The target is a DUF2478 domain-containing protein from Comamonadaceae, possibly a single domain of the full protein. Its site combines helical surface, a short piece of strand and neighbouring loops. The structures and binding outcomes described here all come from computation, and none has been measured.

Target sequence: MATHPLAALVYGGDMDGGDAADALVLEFCQDLQRAGWRVGGLAQQCVPAEGGGKPRLQLVDMRTGRVFSISQDLGPLSRACCLDPDGVAQAGGVLRQALADRVHLAVGNRFGALEATGGGHAAELAALVGEDIPVLTVVAAKHLDAWRRFTGGMGEELPPRMAALRSWFTLAVGRRVPA

Starting binder, a 94-residue minibinder: EELTPEENFKEWLEYLLELLKEVLGSSDDDDDDDDDDDYYYDDGYYYIKRALEVYVKFAKAMYKYYKRLFPDDDADEFKDILDELEDFLDDLDQ

Co-folded model of the target and the binder:
Amino acid sequence: MATHPLAALVYGGDMDGGDAADALVLEFCQDLQRAGWRVGGLAQQCVPAEGGGKPRLQLVDMRTGRVFSISQDLGPLSRACCLDPDGVAQAGGVLRQALADRVHLAVGNRFGALEATGGGHAAELAALVGEDIPVLTVVAAKHLDAWRRFTGGMGEELPPRMAALRSWFTLAVGRRVPA
Amino acid sequence: EELTPEENFKEWLEYLLELLKEVLGSSDDDDDDDDDDDYYYDDGYYYIKRALEVYVKFAKAMYKYYKRLFPDDDADEFKDILDELEDFLDDLDQ
């Protein structure tokens, strides 16, 4: 069975396209969990802020369902968003736990500018791929060149559609069955 | 115009090797007077070095998948390139 166990769901356009891609991945992961597959790593969601402020970006730990943020809330008057060191540490730990658990699918919420520089989740994603765990991430079209450079053109690039995710996962997991 | 998977993978590995050589060439500057905060604007160097470390890690993972996808191809030359990449990466650490 010939397939690339590393895939990016690619979205173009504006932030609404990215939010839709994130939601699609989260739904896909939840579908897999309901079907008995072990899914680890980080999904992403955008939730409405209380009081009508900017929506908040949250990460979902797929193993536990726990939700957390990697940015500090500086209040509704601030337009700045700072990285939360505790959230960053939690995010790295989630991906390392997915590797330790030998999950059937690991998700990196995004591959973007930080990952393109070798930062963010890039090292954890590479470790998962090196251990033959299927890995899915989300890539904005503007970051596709960086994605291709890091994967040597060997990664799958999927349209933002549930059918594409399902087809890719079926091939990537091979003959394994849910736990 | 379009490369075979073998040609594409080889060119990618060689591209990574050339990037490592460029970083080593730019990192052999040994100026003792460089003690100010401008040494911290060399954060670009450290970020490039970290990117190359992750690149090499991905290259090793993709070599594994290349062998699985194309089991009839002779991959020994790719292993030689990967060994050279790791040697250069070790040089970047020291």
């Amino acid at each position: 069975m010939a397939t690339h166990p590393l895939a990016a769901l690619v979205y173009g356009g504006d932030m609404d396209g990215g939010d839709a891609a994130d939601a699609l991945v989260l739904e896909f992961c939840q579908d897999l969990q309901r079907a008995g597959w072990r899914v680890g790593g980080l999904a992403q969601q955008c939730v409405p802020a209380e009081g009508g402020g900017k929506p908040r970006l949250q990460l979902v730990d797929m193993r536990t369902g726990r939700v957390f943020s990697i940015s500090q809330d500086l209040g509704p008057l601030s337009r700045a968003c700072c990285l939360d060191p505790d959230g960053v540490a939690q995010a790295g730990g989630v991906l390392r736990q997915a590797l330790a658990d030998r999950v059937h699918l690991a998700v990196g919420n995004r591959f973007g500018a930080l990952e393109a520089t070798g930062g963010g989740h890039a090292a954890e994603l590479a470790a998962l791929v090196g251990e033959d765990i299927p890995v899915l991430t989300v890539v904005a079209a503007k970051h596709l060149d960086a994605w291709r450079r890091f994967t040597g053109g060997m990664g799958e690039e999927l349209p933002p559609r549930m059918a594409a995710l399902r087809s890719w996962f079926t091939l990537a997991v091979g003959r394994r069955v849910p736990a | 115009e379009e490369l075979t998977p073998e040609e594409n993978f080889k060119e990618w590995l060689e591209y990574l090797l050339e990037l490592l050589k460029e970083v080593l060439g730019s990192s052999d500057d040994d100026d003792d007077d460089d003690d100010d905060d401008d040494y911290y604007y060399d954060d670009g160097y450290y970020y490039i070095k970290r990117a190359l470390e992750v690149y090499v890690k991905f290259a090793k993972a993709m070599y594994k998948y290349y062998k699985r996808l194309f089991p009839d191809d002779d991959a020994d030359e790719f292993k030689d390139i990967l060994d050279e990449l790791e040697d250069f990466l070790d040089d970047l650490d020291q």

At the start, binder helix 2 lies across target T117 to D132 and over F150, while helix 1 meets target R149 to G152. Replacements are always in the binder. Each mutant is built from, and compared with, the best design so far, called the incumbent.

## Mutant 1: K64A/Y66D

Binding-wise, the K64A/Y66D variant is predicted to be impaired. In helix 2 of the incumbent, K64 hydrogen-bonds to the backbone of target G130 and Y66 rests against target M154. Alanine cannot make that side-chain bond, and aspartate puts a charge beside a nonpolar partner. Either could matter, but the mutant has no reliable placement to inspect.

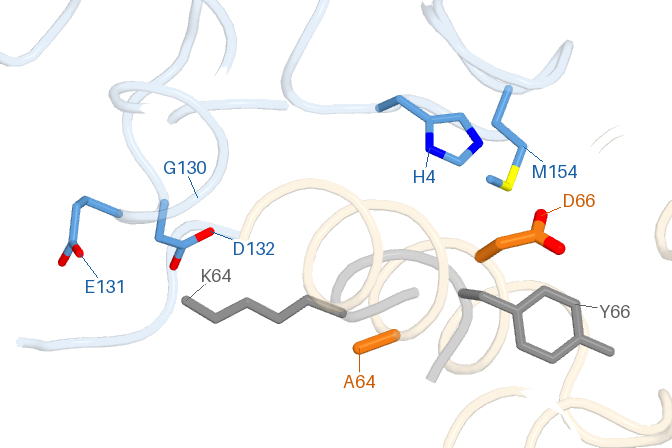
Y66D and K64A near target H4, G130, D132 and M154, with old side chains gray, new ones orange and target residues blue. Throughout, dashed lines are the polar contacts of just the one model drawn; the text counts only contacts that most of the models share.

## Mutant 2: F9Y/F58V

Our model suggests that F9Y/F58V has little effect on recognition of the target. In helix 1, Y9 settles against target M154, which F9 only grazes. In helix 2, the smaller V58 keeps target A126 and F150 but gives up L6 and L125, while binder M62 picks up L6. These gains may offset the lost ring. The starting design remains the incumbent.

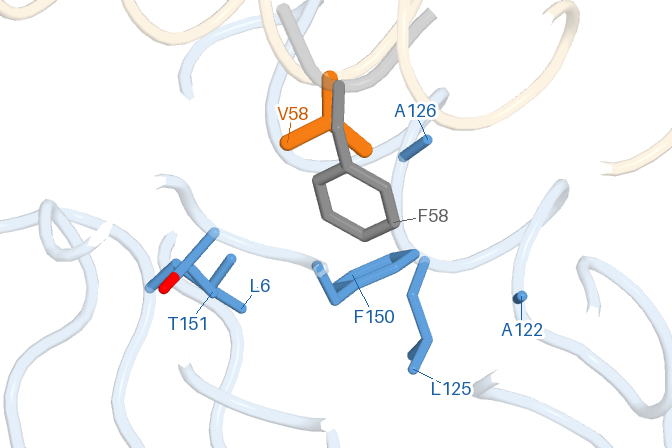
F58V among target L6, L125, A126 and F150.

## Mutant 3: N8S/A51Y/F58Y

Against the target, the N8S/A51Y/F58Y form is expected to perform worse than the incumbent. No dependable complex emerges. Serine may be too short to repeat N8's hydrogen bond to the target G152 backbone. Tyrosine adds bulk where binder A51 meets target T117 backbone to backbone, and at position 58 it brings a hydroxyl into a largely nonpolar patch.

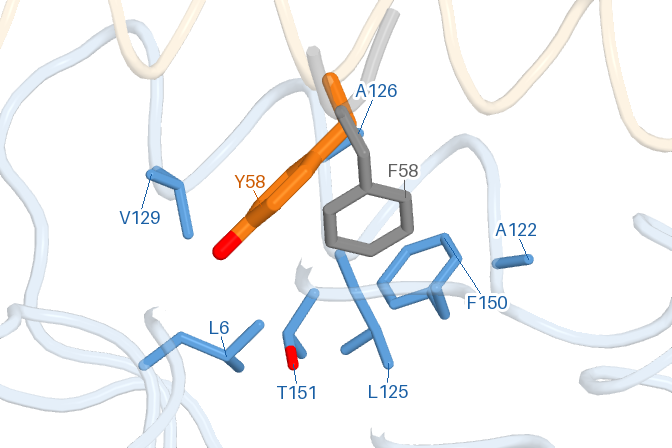
F58Y with target L6, L125, A126, V129 and F150.

## Mutant 4: A51H/V54I/R68K

The A51H/V54I/R68K variant has impaired predicted binding, and its position on the target is uncertain. Binder V54 already fits among target G118, A122, A123 and F150, so isoleucine may crowd that spot, as may histidine beside target T117. Lysine keeps the charge of binder R68 but could form a poorer salt bridge with target D132.

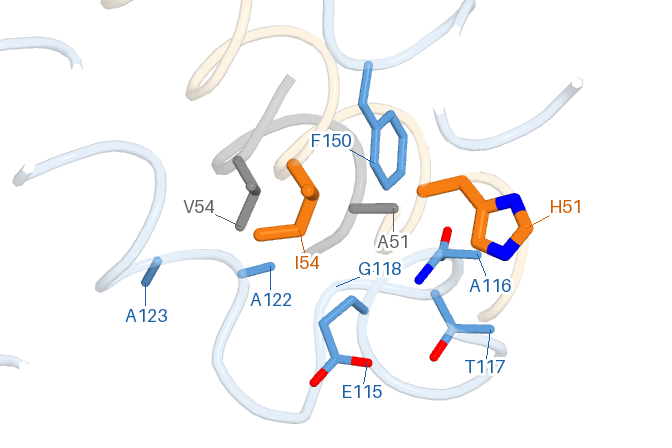
V54I and A51H beside target T117, G118, A122, A123 and F150.

## Mutant 5: D30H/A51E/K57L

Our model suggests that D30H/A51E/K57L greatly enhances recognition of the target. Binder E51 loses alanine's backbone hydrogen bond but lies against both target T117 and F150. L57 touches target A123 where K57 touched A126, offering a nonpolar side chain to an alanine-rich surface. Loop position 30 makes no lasting contact either way.

Elsewhere, binder F9 engages target M154, Y55 hydrogen-bonds to target R149, and M62 reaches target L6, although F58 leaves target L125. The broader contact may explain the gain, and all three replacements carry forward.

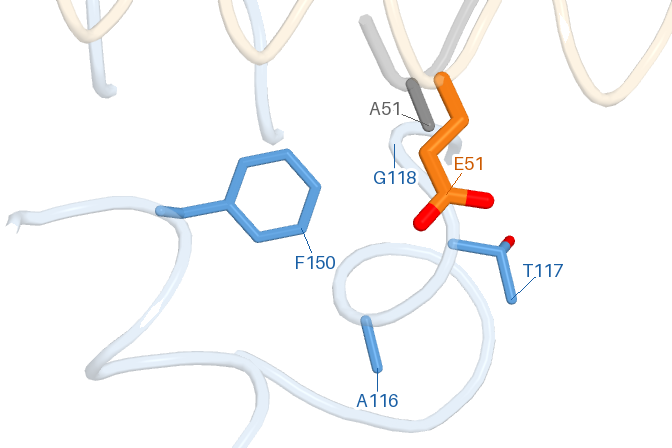
A51E next to target A116, T117, G118 and F150.

## Mutant 6: R50Q/Y55T/Y63F

Against the target, the R50Q/Y55T/Y63F form is predicted to fall behind the incumbent. In helix 2, Q50 meets target G118, whereas R50 only brushes G119. T55 keeps target F150 but loses tyrosine's hydrogen bond and packing with target R149, which instead forms a salt bridge with binder E51. Position 63 stays out of the interface. These mixed changes do not single out a cause.

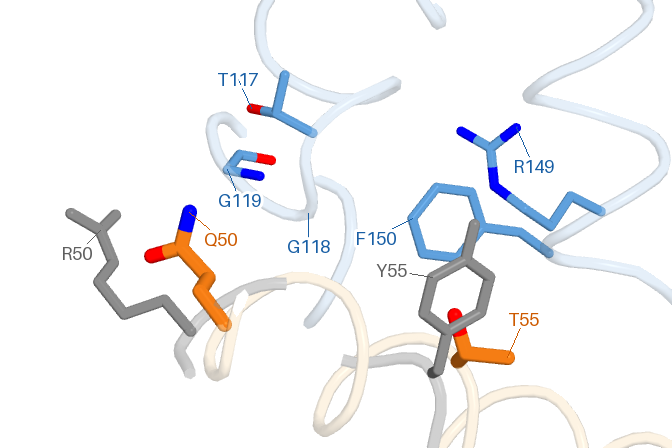
Y55T and R50Q with target T117, G118, G119, R149 and F150.

## Mutant 7: E51R/Y55I/R68E

Binding-wise, the E51R/Y55I/R68E variant is computed to be severely impaired. It finds no convincing placement. Two charges are reversed: binder R51 could repel nearby target R149, and binder E68 could repel target D132, formerly a salt-bridge partner. Isoleucine also removes the hydroxyl through which binder Y55 bonds to target R149.

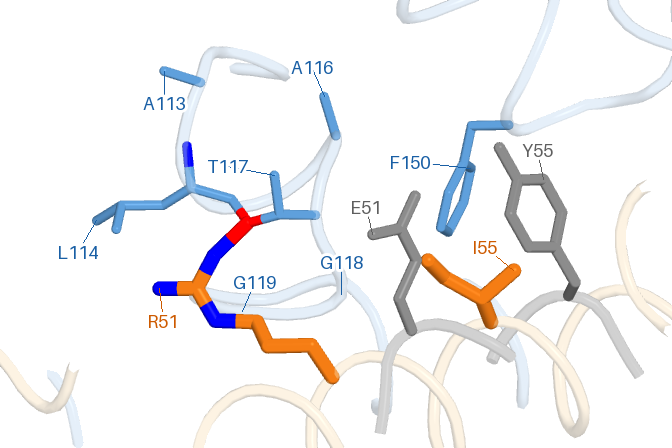
E51R and Y55I near target A116, T117, G118 and F150.

## Mutant 8: W12T/Y55I/F58L

Our model suggests that W12T/Y55I/F58L strongly hinders recognition of the target. In the incumbent, W12 bonds to the target R149 backbone and covers T151 and G152. Binder Y55 meets target R149 and F150, and binder F58 spans target A122, A126, F150 and T151. Shrinking three aromatics together may strip away too much surface, though the modelled complex is too uncertain to confirm it.

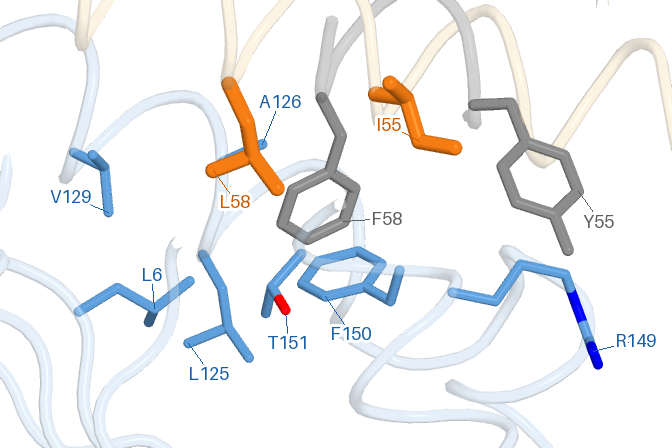
F58L and Y55I with target L6, A126, R149, F150 and T151.

## Mutant 9: E51A/Y55F/M62F

Against the target, the E51A/Y55F/M62F form is expected to do worse than the incumbent. Binder A51 retains target F150 but loses T117. F55 still lies against target R149 and F150, without the hydrogen bond. F62 keeps methionine's target partners, L6, V129, T151 and M154, and adds H4, while binder R50 gains target G119. The added contacts apparently do not make up for the losses, or the larger ring fits less comfortably.

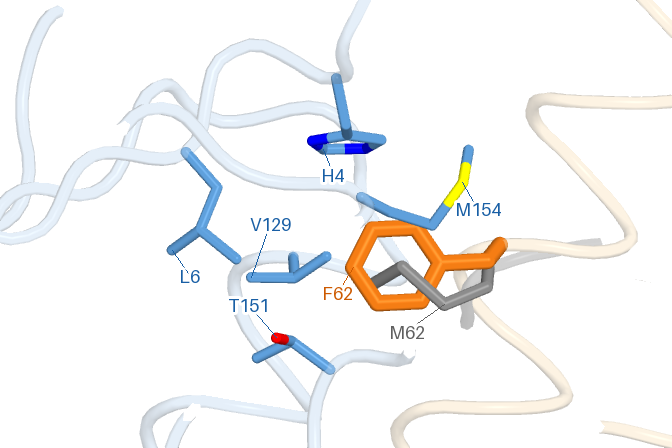
M62F among target H4, L6, V129, T151 and M154.

## Mutant 10: F9Y/E51N/L57F

Predicted binding is impaired in the F9Y/E51N/L57F variant. Binder Y9 keeps target M154. N51 bonds to the target T117 backbone and touches G118 but leaves F150, and F57 moves from target A123 to A126 and A127. Binder Y47 and Y15 gain contacts with target T117 and R149, respectively. However, binder Y55 loses its bond to target R149, M62 loses target L6, and Y65 loses target H4. Helix 2 may be seated less favorably.

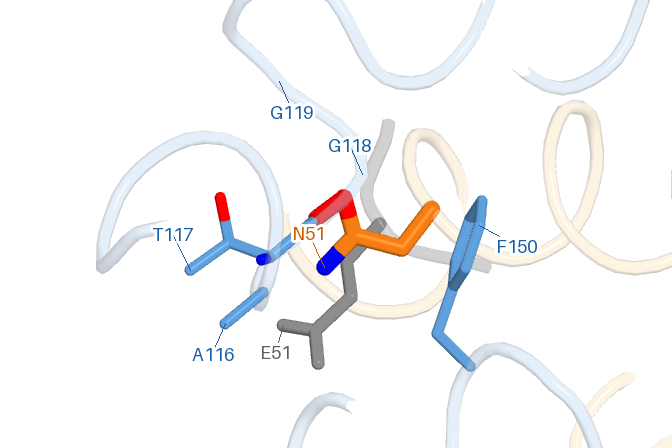
E51N beside target T117, G118, G119 and F150.

## Mutant 11: Y55T/F58M/M62L

Our model suggests that Y55T/F58M/M62L enhances recognition of the target. Binder M58 keeps target A126 and F150 and trades A122 and T151 for L6 and V129. L62 relinquishes target L6, V129 and T151 and sits against target P5 and M154. Flexible methionine thus seems to fill space that position 62 vacates.

As in mutant 6, T55 keeps only target F150 and binder E51 pairs with target R149, so the effect of Y55T cannot be separated from its companions. Binder L57 loosens from target A123. This mutant becomes the incumbent.

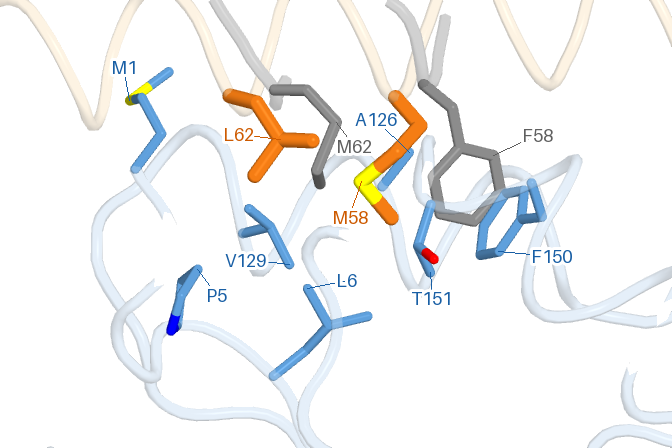
F58M and M62L with target P5, L6, A126, V129 and F150.

## Mutant 12: W12Y/M58Y/R68K

Against the target, the W12Y/M58Y/R68K form is predicted to perform far worse than the incumbent. No trustworthy arrangement results. Tyrosine offers less surface than W12 to target F150, T151, G152 and M154, and K68 alters the pairing with target D132. Y58 again directs a hydroxyl toward the nonpolar patch at target L6, A126, V129 and F150, a plausible liability shared with mutant 3.

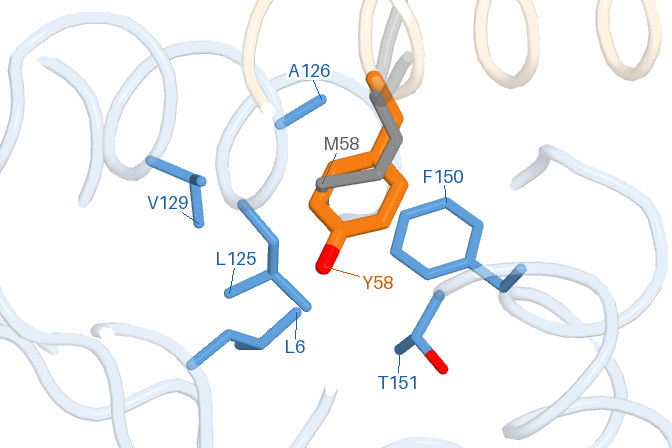
M58Y among target L6, A126, V129 and F150.

## Mutant 13: W12F/Q94A

Binding-wise, the W12F/Q94A variant is expected to be heavily impaired. Binder F12 touches only target G152, losing tryptophan's contacts with F150, T151 and M154. Binder L57 and L69 gain target A126 and A2, respectively. Since the C-terminal position 94 has no stable contact before or after, lost coverage at position 12 is the likelier cause in this incumbent.

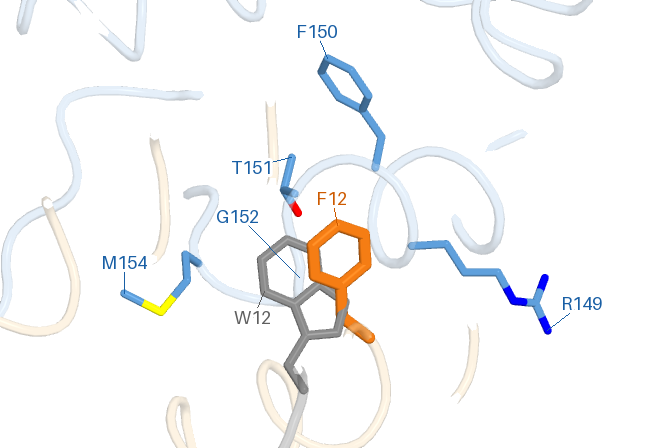
W12F beside target F150, T151, G152 and M154.

## Mutant 14: F9V/R50K/Y63R

Our model suggests that F9V/R50K/Y63R greatly hinders recognition of the target. Binder R50 hydrogen-bonds to target T117, including its backbone, and lies along G118 and G119. K50 keeps only G118, which suggests that arginine's branched hydrogen-bonding tip matters beyond its charge. V9 scarcely reaches target M154, binder K64 slips off target G130, and position 63 remains unengaged.

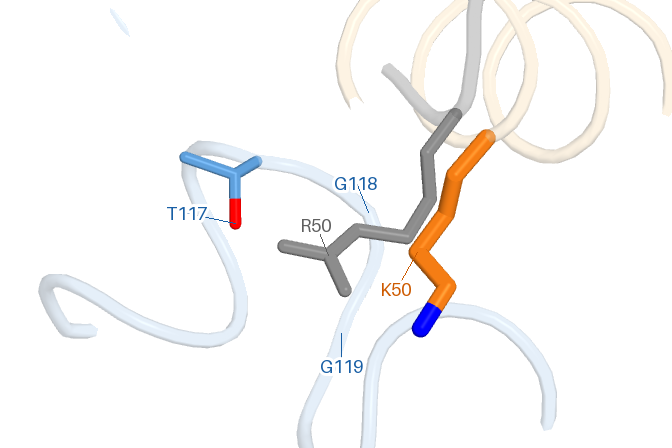
R50K against target T117, G118 and G119.

## Mutant 15: E51D/L57F/Y65F

Against the target, the E51D/L57F/Y65F form is computed to do much worse than the incumbent. Binder D51 preserves the salt bridge to target R149 and touches T117. F57 presses against target A126 and A127, whereas leucine only skims A123 and A126. F65 keeps target P5 and adds M154 but cannot bond to the target T3 backbone. Binder L62 gains target V129, while K64 loses target G130 and its salt bridge with E131. The lost polar links may outweigh the added packing.

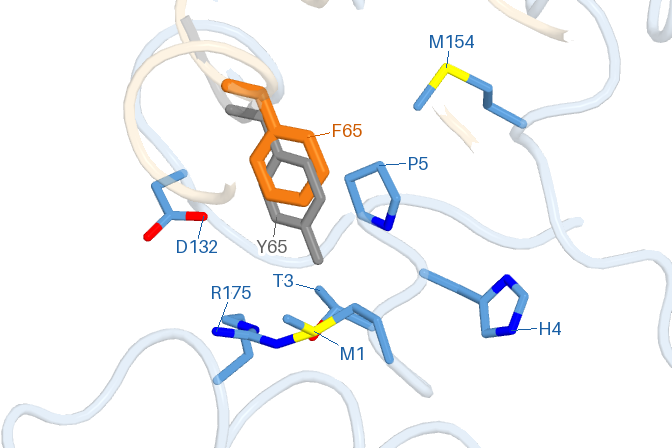
Y65F near target T3, H4, P5 and M154.

## Mutant 16: F9M/W12H/R68S

The F9M/W12H/R68S variant is impaired in predicted binding. Helix 1 shifts its contacts: M9 moves from target M154 to T151 and G152, H12 touches only target R149, and binder P5 takes over target M154. Binder L57 closes on target A123 and A126. S68 no longer reaches target D132, and the salt bridges from binder E51 to target R149 and binder K64 to target E131 vanish, along with K64's contact with G130. This widespread loss of charge pairing may account for the decline.

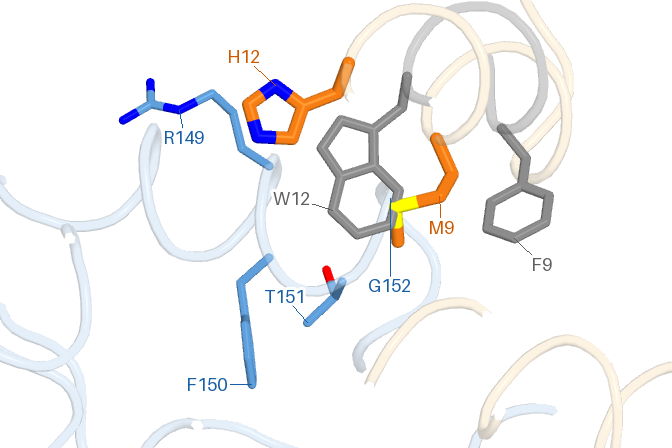
W12H and F9M near target R149, F150, T151 and G152, with the old binder overlaid on the new pose.

## Mutant 17: N8Q/F70W

Our model suggests that N8Q/F70W improves recognition of the target. N8 has no persistent contact in the incumbent. The longer Q8 hydrogen-bonds to the backbones of target G152 and G153 and touches M154, a plausible benefit because glycines leave the backbone accessible. Loop position 70 stays clear of the target, though it could act indirectly. Binder L62 gains target V129, Y66 bonds to target H4, and Y65 trades its bond with target T3 for contact with R175. Both replacements carry forward.

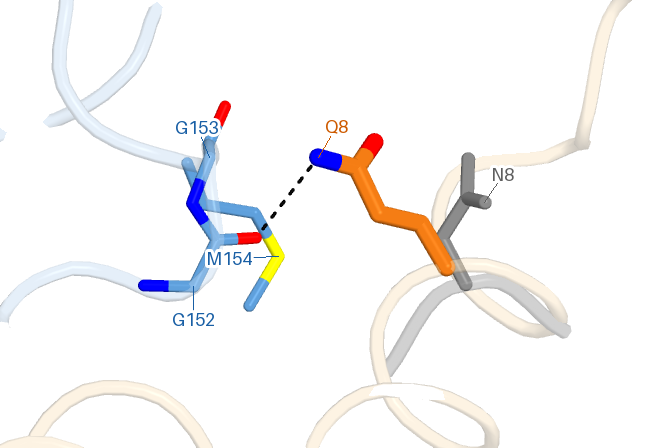
N8Q beside target G152, G153 and M154.

## Mutant 18: W12H/D29E/F88L

Against the target, the W12H/D29E/F88L form is predicted to outperform the incumbent. Binder H12 keeps target G152 but loses T151 and tryptophan's bond to the R149 backbone. Neither loop position 29 nor position 88 in helix 3 engages the target. Binder A61 gains target A126, while L62 and Y65 lose target V129 and R175, respectively. The contacts do not explain the improvement. Unlike in mutant 16, histidine here accompanies Q8, which may make a large residue at position 12 less necessary. All three replacements are kept.

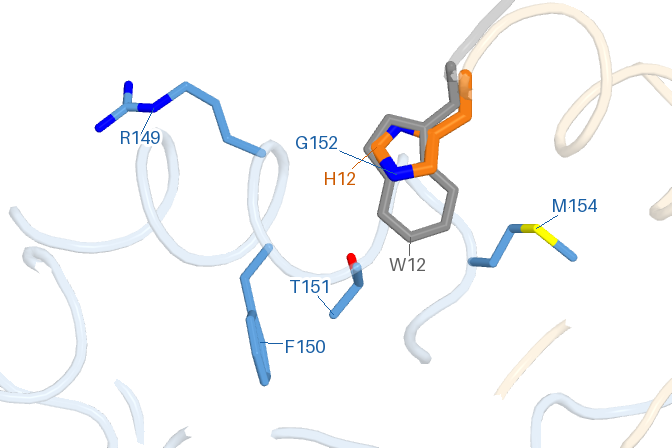
W12H with target R149, T151, G152 and M154.

## What the predictions favor

Mutant 18 is the best design overall, with a confidently modelled interface and far better predicted binding than the start. It combines N8Q/W12H/D29E/D30H/A51E/Y55T/K57L/F58M/M62L/F70W/F88L.

Final sequence: EELTPEEQFKEHLEYLLELLKEVLGSSDEHDDDDDDDDYYYDDGYYYIKRELEVTVLMAKALYKYYKRLWPDDDADEFKDILDELEDLLDDLDQ

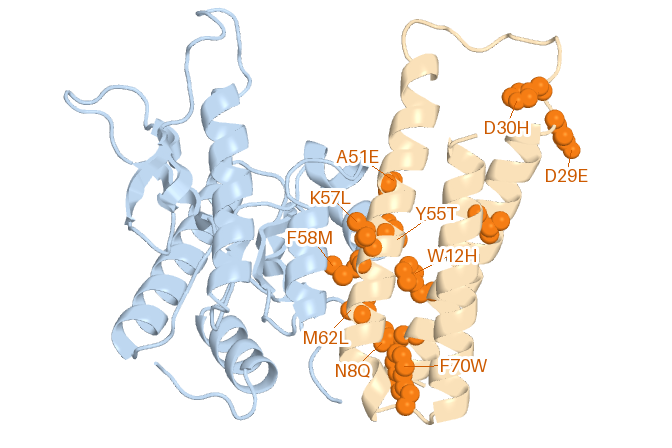
The whole final complex, with the target pale blue, the binder pale orange and side chains that differ from the start as orange spheres.

The predictions favor a helix with a mostly nonpolar center and polar flanks. Binder V54, T55, M58 and A61 cover target L6, A122, A123, A126, V129 and F150 with small or flexible side chains, and binder L62 meets target M154.

On one flank, they favor arginine at binder position 50 along target G118 and G119, and glutamate at 51 between target T117 and R149. On the other, binder K64 pairs with target E131, and tyrosines at 65 and 66 cover target P5, with Y66 also bonding to target H4. Binder R68 is worth keeping, since every mutant replacing it ranks lower, although its salt bridge is absent from the final model.

In helix 1, the favored combination is Q8 for the target's glycine backbone and an aromatic residue at 9 for target M154. Position 12 depends on context, and a smaller residue there accompanies a predicted gain only once Q8 is present.

The predictions argue against tyrosine at binder position 58, phenylalanine at 57, isoleucine at 55, rings or a positive charge at 51, and lysine at 50. Every replacement was tested alongside others, so these preferences remain inferences from combinations.